Mutating an antibody Fv against a bacterial PIN domain protein

The target is a bacterial PIN domain-containing protein, and the sequence used may cover only one domain. Its site spans helices and adjoining loops, with hydrophobic patches set among charged side chains.

Target sequence: MRRDRYLFDTHALIFWSNKLSVSAEFITFFDEQDRQGTLFVSSISFWEIAFLVQKKRLDLTDVHAWKNELFHHTNLHLIDPSASDMIDSTMLPPHHQDPFDRLLITQANRNGLILVTRDLEIQKYEVARIWL

Starting Fv: VH: QVQLVQSGAEVKKPGSSVKVSCKASGGSISSYAMHWVRQAPGQGLEWIGRIVLMLNIENYNQKFKGRATITADKSTSTAYMELSSLRSEDTAVYYCARDLSIGKSPLAYWGQGTLVTVSS VL: QIQLTQSPSSLSASVGDRVTITCSASSSVKIVYWYQQKPGKAPKAWIYYTDKLESGVPSRFSGSGSGTDYTLTISSLQPEDFATYYCQQQSNDLFTFGGGTKVEIK

Here is the predicted structure of the unmutated complex.
Amino acid sequence: MRRDRYLFDTHALIFWSNKLSVSAEFITFFDEQDRQGTLFVSSISFWEIAFLVQKKRLDLTDVHAWKNELFHHTNLHLIDPSASDMIDSTMLPPHHQDPFDRLLITQANRNGLILVTRDLEIQKYEVARIWL
Amino acid sequence: QVQLVQSGAEVKKPGSSVKVSCKASGGSISSYAMHWVRQAPGQGLEWIGRIVLMLNIENYNQKFKGRATITADKSTSTAYMELSSLRSEDTAVYYCARDLSIGKSPLAYWGQGTLVTVSS
Amino acid sequence: QIQLTQSPSSLSASVGDRVTITCSASSSVKIVYWYQQKPGKAPKAWIYYTDKLESGVPSRFSGSGSGTDYTLTISSLQPEDFATYYCQQQSNDLFTFGGGTKVEIK
Repeated sequence: MRRDRYLFDTHALIFWSNKLSVSAEFITFFDEQDRQGTLFVSSISFWEIAFLVQKKRLDLTDVHAWKNELFHHTNLHLIDPSASDMIDSTMLPPHHQDPFDRLLITQANRNGLILVTRDLEIQKYEVARIWL
Repeated sequence: QVQLVQSGAEVKKPGSSVKVSCKASGGSISSYAMHWVRQAPGQGLEWIGRIVLMLNIENYNQKFKGRATITADKSTSTAYMELSSLRSEDTAVYYCARDLSIGKSPLAYWGQGTLVTVSS
Repeated sequence: QIQLTQSPSSLSASVGDRVTITCSASSSVKIVYWYQQKPGKAPKAWIYYTDKLESGVPSRFSGSGSGTDYTLTISSLQPEDFATYYCQQQSNDLFTFGGGTKVEIK
């Protein structure tokens, strides 16, 4: 039986790791995916988090330290976008303008991952997606 | 291992306020929330609220909205809970508890407790 | 707001007995957590995600349930299991404890 694999968007990563504004079902399910090694995060999300800290939208003293602690306590798999991912993301239909989200959609499709997102604009794309 | 060390016992008069501190040392986290829970003598556990430090978001039990304020000072790794307009039924042991556990219980690490006695 | 009702509020049992504690929610929840508290001590996390034991918890403990009805079971009560047990749930960024069940050894 093929085991589904999941890619967090940046919002999902932040809220899962803080157990904030997500259901108990969401927490239980993705904690189990983490234990099974089927939960992925993109380096793009850490780039976005660093910008949010610089803009004072997140309050982290040290983003590197937070990233290191996150990976120390989880089985999250880190994926990097390829040059092909970056190029192909520009070719998506123009429903969503955020280049970070467009790259995440492209990475999800390329790697056969289910994108974890509640962004309604993403439902306009051909990408497997979930929000519990 | 994370240790949570709370301020000492307090005796307060009705109508006053109390501010209990909780200093965190050791350990590391992938999520970062500090909770406050109280327990009146011979009674059960009662959740007061929490602060999610990464986002500076607070959530409160409705029973304590307007009276409880949870804050933190990241430079000293210390959280605070202030309870105003004290009444005798606020006599309890007040605990801080920290959520360090992706994939485990949300109240994984507890302080030693602070007894607050409200009497005339 | 979800309320958790534990029963019984207290019980006395002999060493070796099977003990079952119940936790009933006012509306459906997905999971329940359990905490053990000994007199004069802070609570300890005991069972997470309804049925998974925290590190160091003896295998005689088990949890089960779904929807509104959850249980903690001690298959063969030992003297060190004298404690009060609390269930807990999280929903809508709010946390709720059950009233507790005190287990006394005869």

All structures and binding outcomes here are computed predictions, with no experiment behind them. Numbering is sequential along each chain. Binder residues carry the prefix VH or VL, and unprefixed residues belong to the target.

At the start, VH Met54 in CDR-H2 lies against Ile14, Leu58, Leu60 and Trp66, and VH Ile102 in CDR-H3 against Trp16, Ser17 and Thr74. Lys19 draws polar contacts from both chains, while CDR-L1 covers Ala24. Each round mutates the best design so far, called the template.

Round 1 introduces VH Ser28His + VH Ile29Arg + VH Met54Tyr, giving what is likely a poorer binder than the template. VH His28 rests on Glu69 and His73 but loses the serine's hydrogen bond to Glu69, and VH Arg29 finds no lasting partner. VH Tyr54 keeps Leu60 and Trp66 and hydrogen bonds to Asn18, but releases Ile14 and Leu58. A rigid ring may follow this patch less well than flexible methionine, though the mutations are not tested separately.

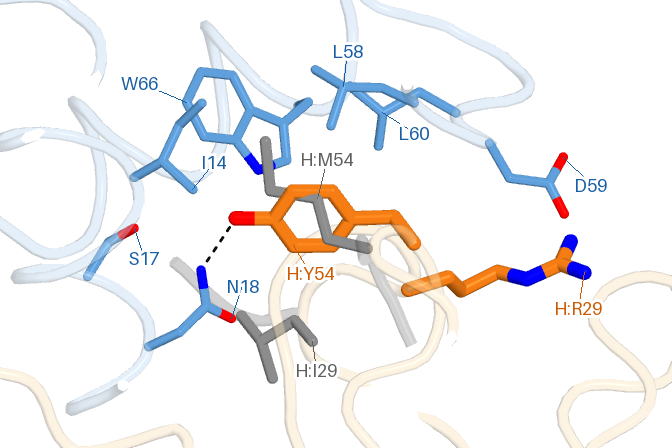
VH Met54Tyr and VH Ile29Arg with Ile14, Asn18, Leu58, Leu60 and Trp66; old side chains are gray, new ones orange and target residues blue. Each close-up shows one of several predicted models, with close polar atoms joined by dashes; some don't hold up in repeat predictions, and the text doesn't count them.

With VH Ser31Tyr + VH Met54Phe + VH Lys104Tyr in place in round 2, the binder is predicted to fall far short of the template. Beforehand, VH Ser31 grazes Asn18, VH Met54 occupies its hydrophobic patch, and the VH Lys104 backbone hydrogen bonds to Lys19. The variant cannot be placed reliably on the target, so no new contacts are available to explain the loss.

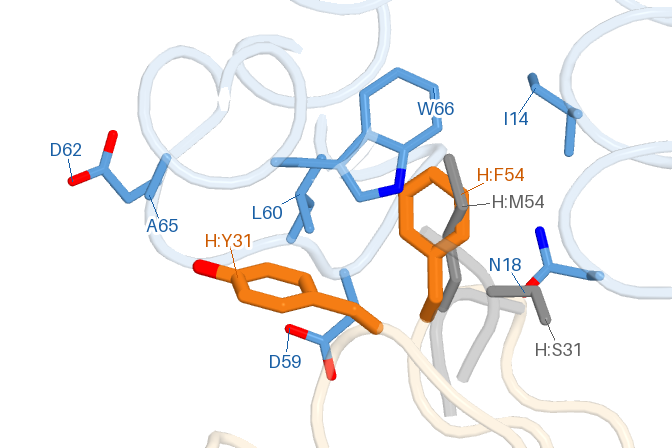
VH Met54Phe and VH Ser31Tyr with Ile14, Asn18, Leu60, Ala65 and Trp66.

In round 3, VH Ser31Thr + VH Lys104Gln is likely neutral, and the template stays. VH position 31 trades a glancing contact with Asn18 for equally faint ones with Trp66 and Glu69. VH Gln104 loses the backbone hydrogen bond to Lys19, which suggests that this bond is dispensable here.

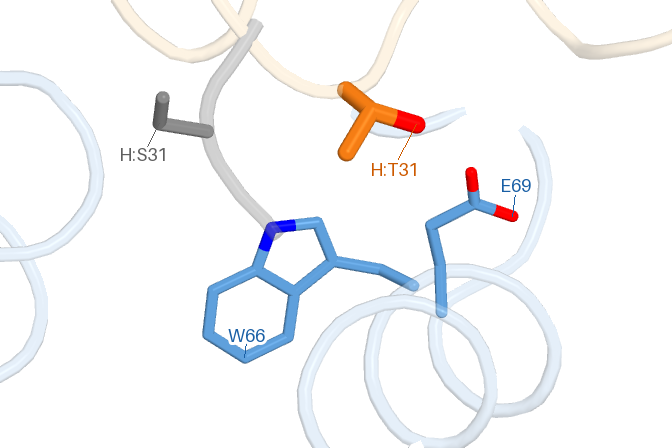
VH Ser31Thr with Trp66 and Glu69, the old binder superimposed on the new pose.

The round 4 variant, VL Ile31Val + VL Asp93Pro, is dropped, with much weaker predicted binding. The shorter VL Val31 leaves Ala24, and VL Pro93 settles on that residue in place of the aspartate's hydrogen bonds to Ser21. The pose shifts: VL Lys30 reaches Thr28, but VH contacts with Ile14, Asp59 and Lys19 are lost. The original VL residues may therefore help orient the whole Fv.

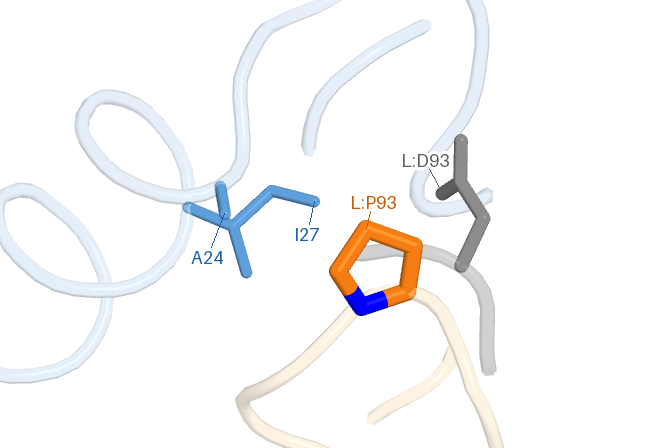
VL Asp93Pro with Ala24 and Ile27, the old binder superimposed on the new pose.

For VH Ser31Tyr + VH Gly103Lys + VL Asp93Asn in round 5, modelled binding gets worse. VH Tyr31 gains packing against Leu60, Ala65 and Trp66, and VL Asn93 preserves the bonds to Ser21. However, VH Lys103 loses the glycine's backbone hydrogen bonds to Asp31 and Arg35, the salt bridge from VH Asp99 to Lys19 breaks, and VH Ile102 leaves Trp16. Replacing glycine may reshape CDR-H3 enough to outweigh the new packing.

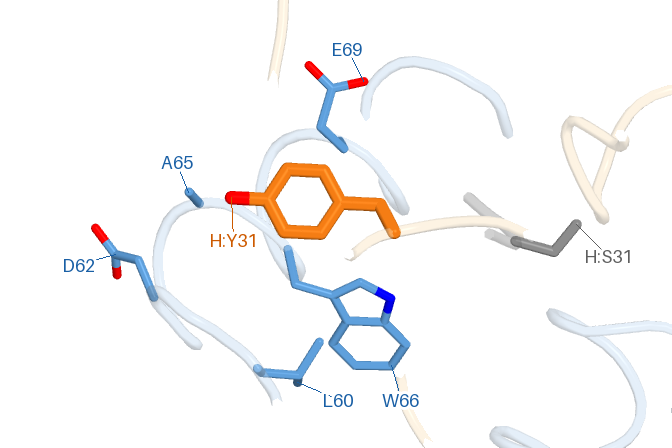
VH Ser31Tyr with Leu60, Ala65 and Trp66, the old binder superimposed on the new pose.

In round 6, VH Val52Leu + VH Ile102Phe + VL Lys30Ile likely disfavors complex formation strongly. VH Leu52 and VL Ile30 keep their predecessors' partners, Asn18 and Ala24. VH Phe102 leaves Trp16 and spreads over Glu69, Leu70 and His73, while the polar links from VH Asp99 and VH Ser101 to Lys19 and from VH Asn56 to Asp59 disappear. The added bulk may displace neighboring loops.

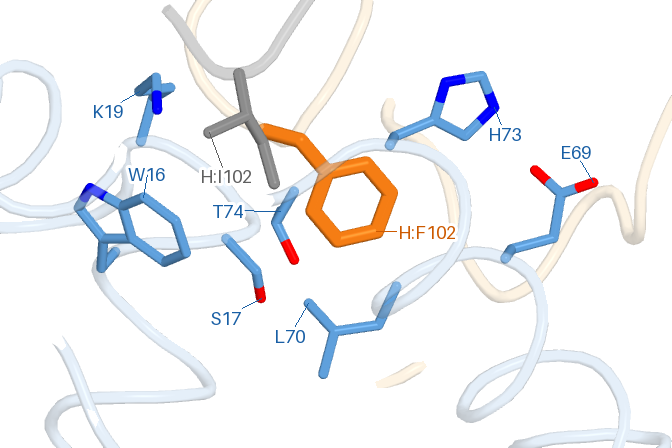
VH Ile102Phe with Trp16, Ser17, Glu69, Leu70, His73 and Thr74.

Round 7 introduces VH Ser31Phe alone, giving what is likely a better binder than the template, and the mutation is carried forward. The contacts do not explain the gain. The serine only brushes Asn18, the phenylalanine has no consistent partner in this model, and VH Asp99 and VH Ser101 lose their bonds to Lys19.

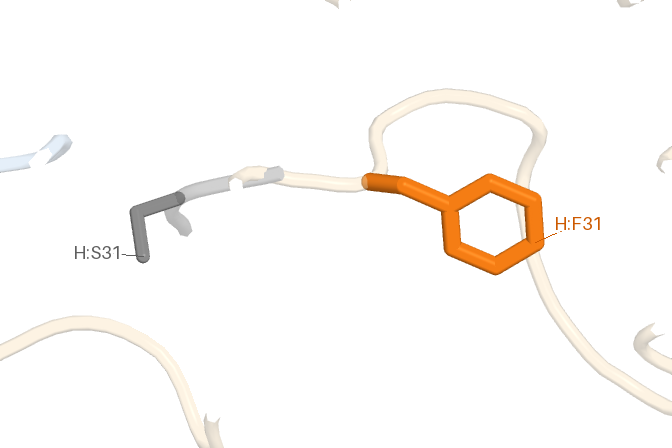
VH Ser31Phe, the old binder superimposed on the new pose, with no target residue near enough to draw.

With VH Ser101Gly in place in round 8, the binder is predicted to match the template, which is retained. The serine skims Ser17 and Lys19, whereas the glycine backbone hydrogen bonds to Lys19, and the VH Asp99 salt bridge returns. VH Ile102 loses contact with Leu70, perhaps offsetting these gains.

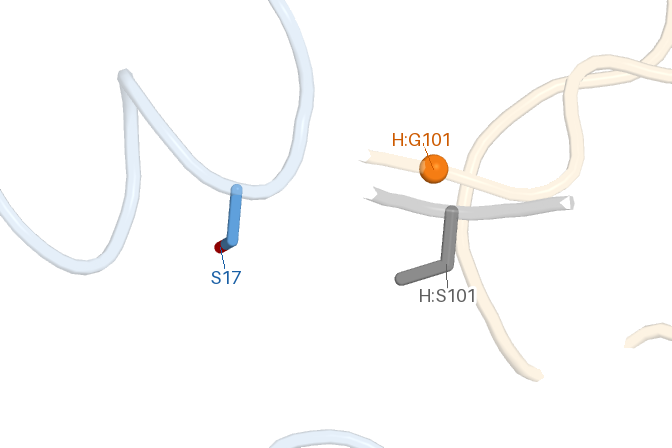
VH Ser101Gly with Ser17.

In round 9, VH Ile57Glu + VH Leu100Ile + VH Ser101Gly is likely neither an improvement nor a setback, and is not adopted. VH Gly101 again bonds to Lys19, and VH Ile100 gives up a marginal contact with His73. VH Glu57 lies on Leu20 as the isoleucine does, plausibly through the nonpolar stem of its side chain.

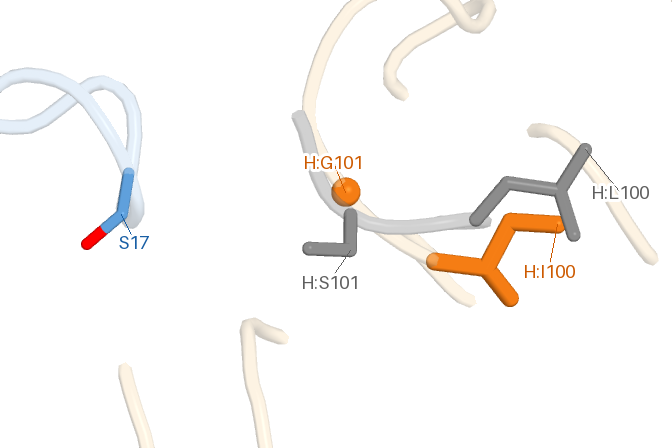
VH Ser101Gly and VH Leu100Ile with Ser17.

The round 10 variant, VH Met54Glu + VH Asn56Arg + VL Asp93Thr, is discarded, as it is expected to bind far worse. The mutations replace the methionine on the Leu60 and Trp66 patch and residues that hydrogen bond to Asp59 and Ser21. No dependable pose emerges, so the cost of putting a charge on a hydrophobic surface is only a plausible cause.

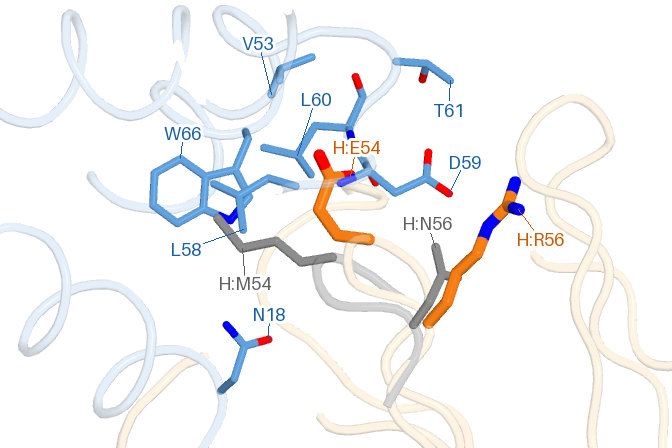
VH Met54Glu and VH Asn56Arg with Leu58, Asp59, Leu60 and Trp66, the variant superimposed on the earlier design's pose.

For VH Ile29Thr + VH Arg50Ser + VH Leu53Trp in round 11, computed binding gets much worse. VH Thr29 stays off the target, and VH Trp53 only grazes Asp59, like the leucine before it. VH Ser50 loses the arginine's light contacts with Asn18, Lys19 and Leu20. These small changes do not account for so large a decline.

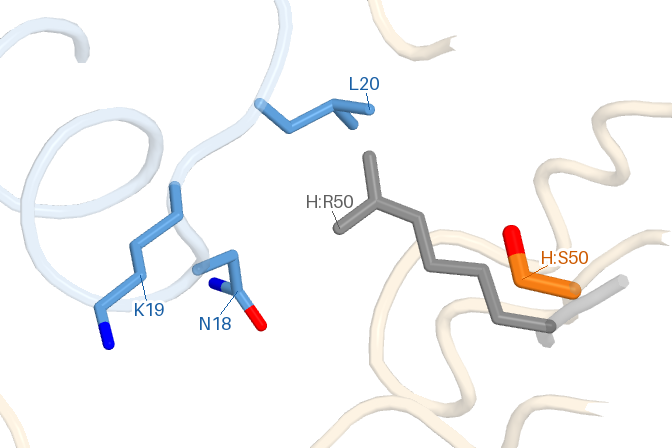
VH Arg50Ser with Asn18, Lys19 and Leu20.

In round 12, VH Ala33Pro + VL Lys30Phe likely favors complex formation, and both mutations join the template. VH Pro33 meets Asn18, where the alanine has no stable contact. VL Phe30 extends the lysine's footprint from Ala24 to Glu25 and Thr28, as suits a flat ring lying along a helix. The VH Asp99 salt bridge to Lys19 re-forms, while VH Met54 leaves Ile14. Either mutation, or both, could supply the gain.

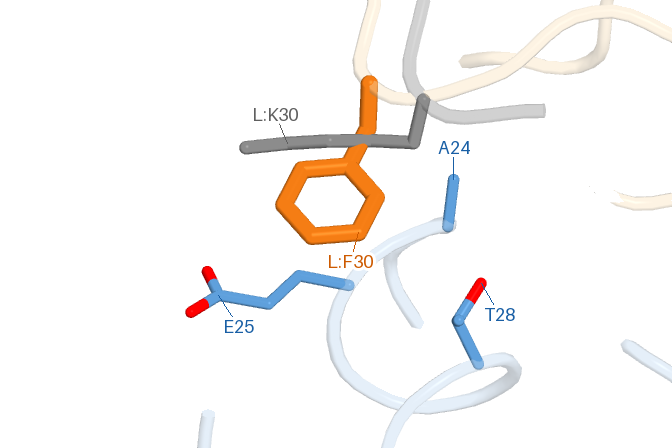
VL Lys30Phe with Ala24, Glu25 and Thr28.

Round 13 introduces VH Met54Val, giving what is likely a weaker binder than the template. Valine keeps the backbone hydrogen bond with Asp59 and touches Leu58 and Leu60, but no longer reaches Trp66. VH Phe31, which by now rests on Leu60 and Ala65 in the template, exchanges them for Leu70, and VH Tyr32 loses its hydrogen bond to Glu69. Hydrophobicity alone seems insufficient, and methionine's length probably matters.

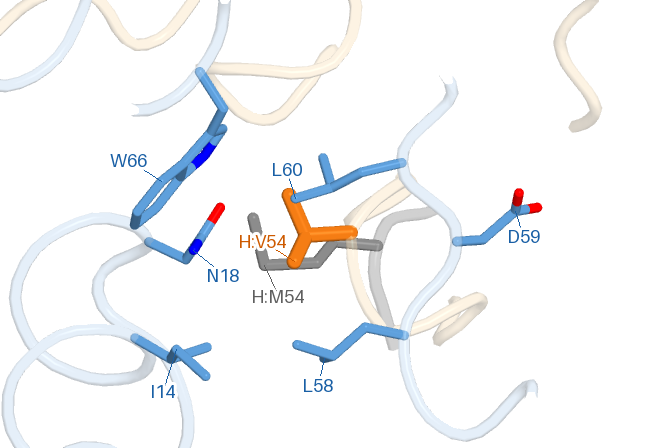
VH Met54Val with Leu58, Asp59, Leu60 and Trp66.

With VL Phe30Arg in place in round 14, the binder is predicted to underperform the template. Arginine keeps Ala24 and Glu25 but loses Thr28, and it forms no salt bridge with Glu25. New hydrogen bonds from VH Ser30 to Thr61 and from VL Asp93 to Ser21 do not compensate. This single change suggests that the helix face suits an aromatic ring better than a flexible cation.

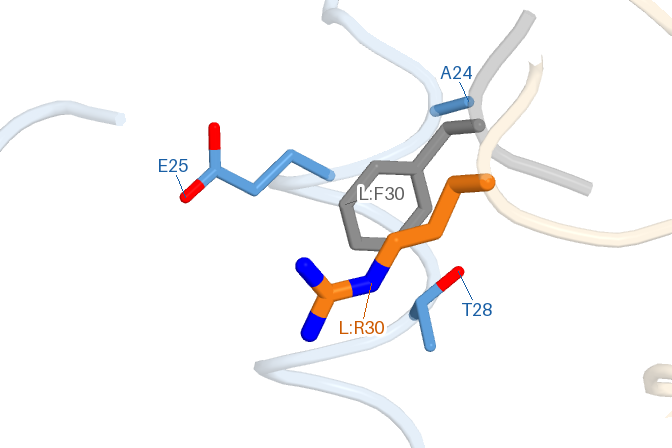
VL Phe30Arg with Ala24, Glu25 and Thr28.

In round 15, VH Ser101Tyr + VL Tyr49Asn + VL Gln90Leu is likely an improvement and becomes the template. VL Asn49 keeps the hydrogen bond to Asp31 without the tyrosine's packing on Thr28 and Asp31. VL Leu90 replaces a bond to the Lys19 backbone with packing, presumably against the lysine's aliphatic stem. VH position 101 shifts its faint contact from Lys19 to His73, and VH Ser30 and VH Arg50 gain hydrogen bonds to the backbones of Thr61 and Asn18. No single mutation can be credited.

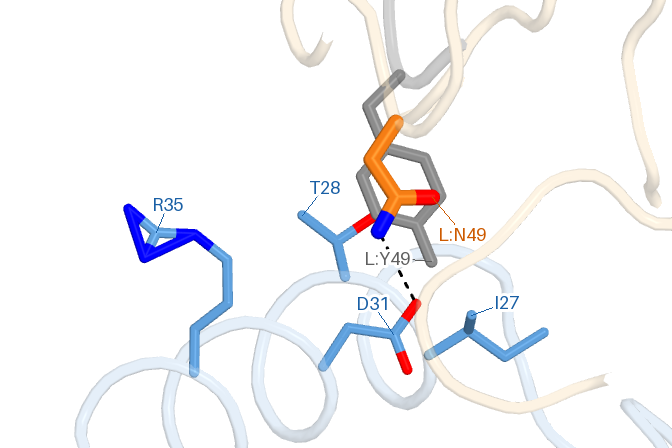
VL Tyr49Asn with Ile27, Thr28, Asp31 and Arg35.

The round 16 variant, VH Phe31Ser + VH Val52Leu + VH Tyr101Pro, is rejected, with far poorer predicted binding. VH Phe31 covers Leu60, Ala65, Trp66 and Glu69, whereas serine scarcely reaches the surface, and nearby VH Ser28 and VH Ser30 lose hydrogen bonds to Thr61. VH Leu52 keeps Asn18 but loses Leu20, and VH Pro101 settles on His73. Removing the ring probably loosens CDR-H1, although the other mutations may contribute.

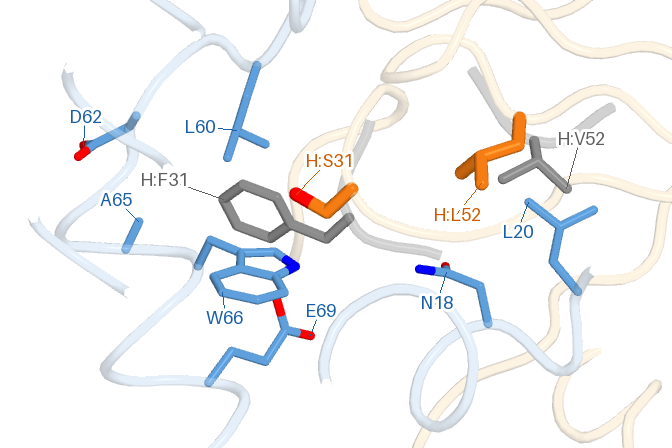
VH Phe31Ser and VH Val52Leu with Asn18, Leu20, Leu60, Ala65, Trp66 and Glu69.

The best design is the round 15 template, carrying VH Ser31Phe + VH Ala33Pro + VH Ser101Tyr + VL Lys30Phe + VL Tyr49Asn + VL Gln90Leu. It is predicted to bind far better than the starting Fv, and its interface is modelled with confidence.

Final Fv: VH: QVQLVQSGAEVKKPGSSVKVSCKASGGSISFYPMHWVRQAPGQGLEWIGRIVLMLNIENYNQKFKGRATITADKSTSTAYMELSSLRSEDTAVYYCARDLYIGKSPLAYWGQGTLVTVSS VL: QIQLTQSPSSLSASVGDRVTITCSASSSVFIVYWYQQKPGKAPKAWIYNTDKLESGVPSRFSGSGSGTDYTLTISSLQPEDFATYYCQQLSNDLFTFGGGTKVEIK

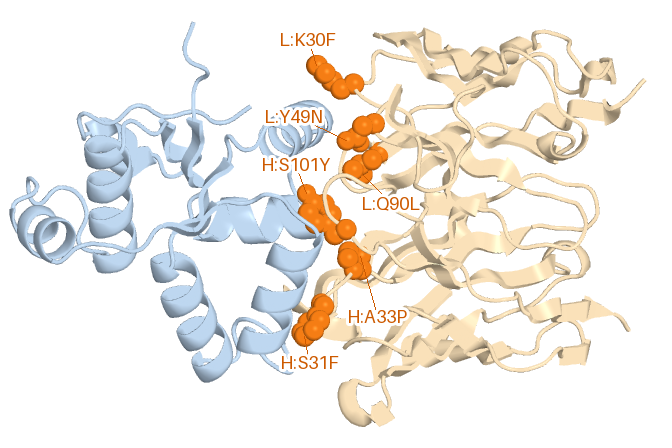
The final complex, with the target pale blue, the binder pale orange and side chains that differ from the start as orange spheres.

Against this target, the predictions favor hydrophobic cover of Leu60 and Trp66, supplied by a long, flexible methionine at VH 54 and a phenylalanine at VH 31, with another aromatic ring at VL 30 over Ala24 and Glu25. Single mutations support each of these choices. With less direct evidence, they favor compact nonpolar residues at VH 33 and VH 52 against Asn18, isoleucine at VH 102 against Trp16, and enclosure of Lys19 by VH Asp99, VH Arg50 and VL Leu90. Small polar side chains complete the interface, with VH Ser28 and VH Ser30 bonding to Thr61, VL Asn49 to Asp31 and VL Asp93 to Ser21.

The predictions disfavor valine at VH 54 and arginine at VL 30. Aromatic or acidic residues at VH 54, serine at VH 50, leucine at VH 52, phenylalanine at VH 102, lysine at VH 103 and proline at VL 93 also warrant caution, though each appears only alongside other mutations. Extra hydrogen bonds or salt bridges do not by themselves ensure better predicted binding, particularly when packing is lost in exchange.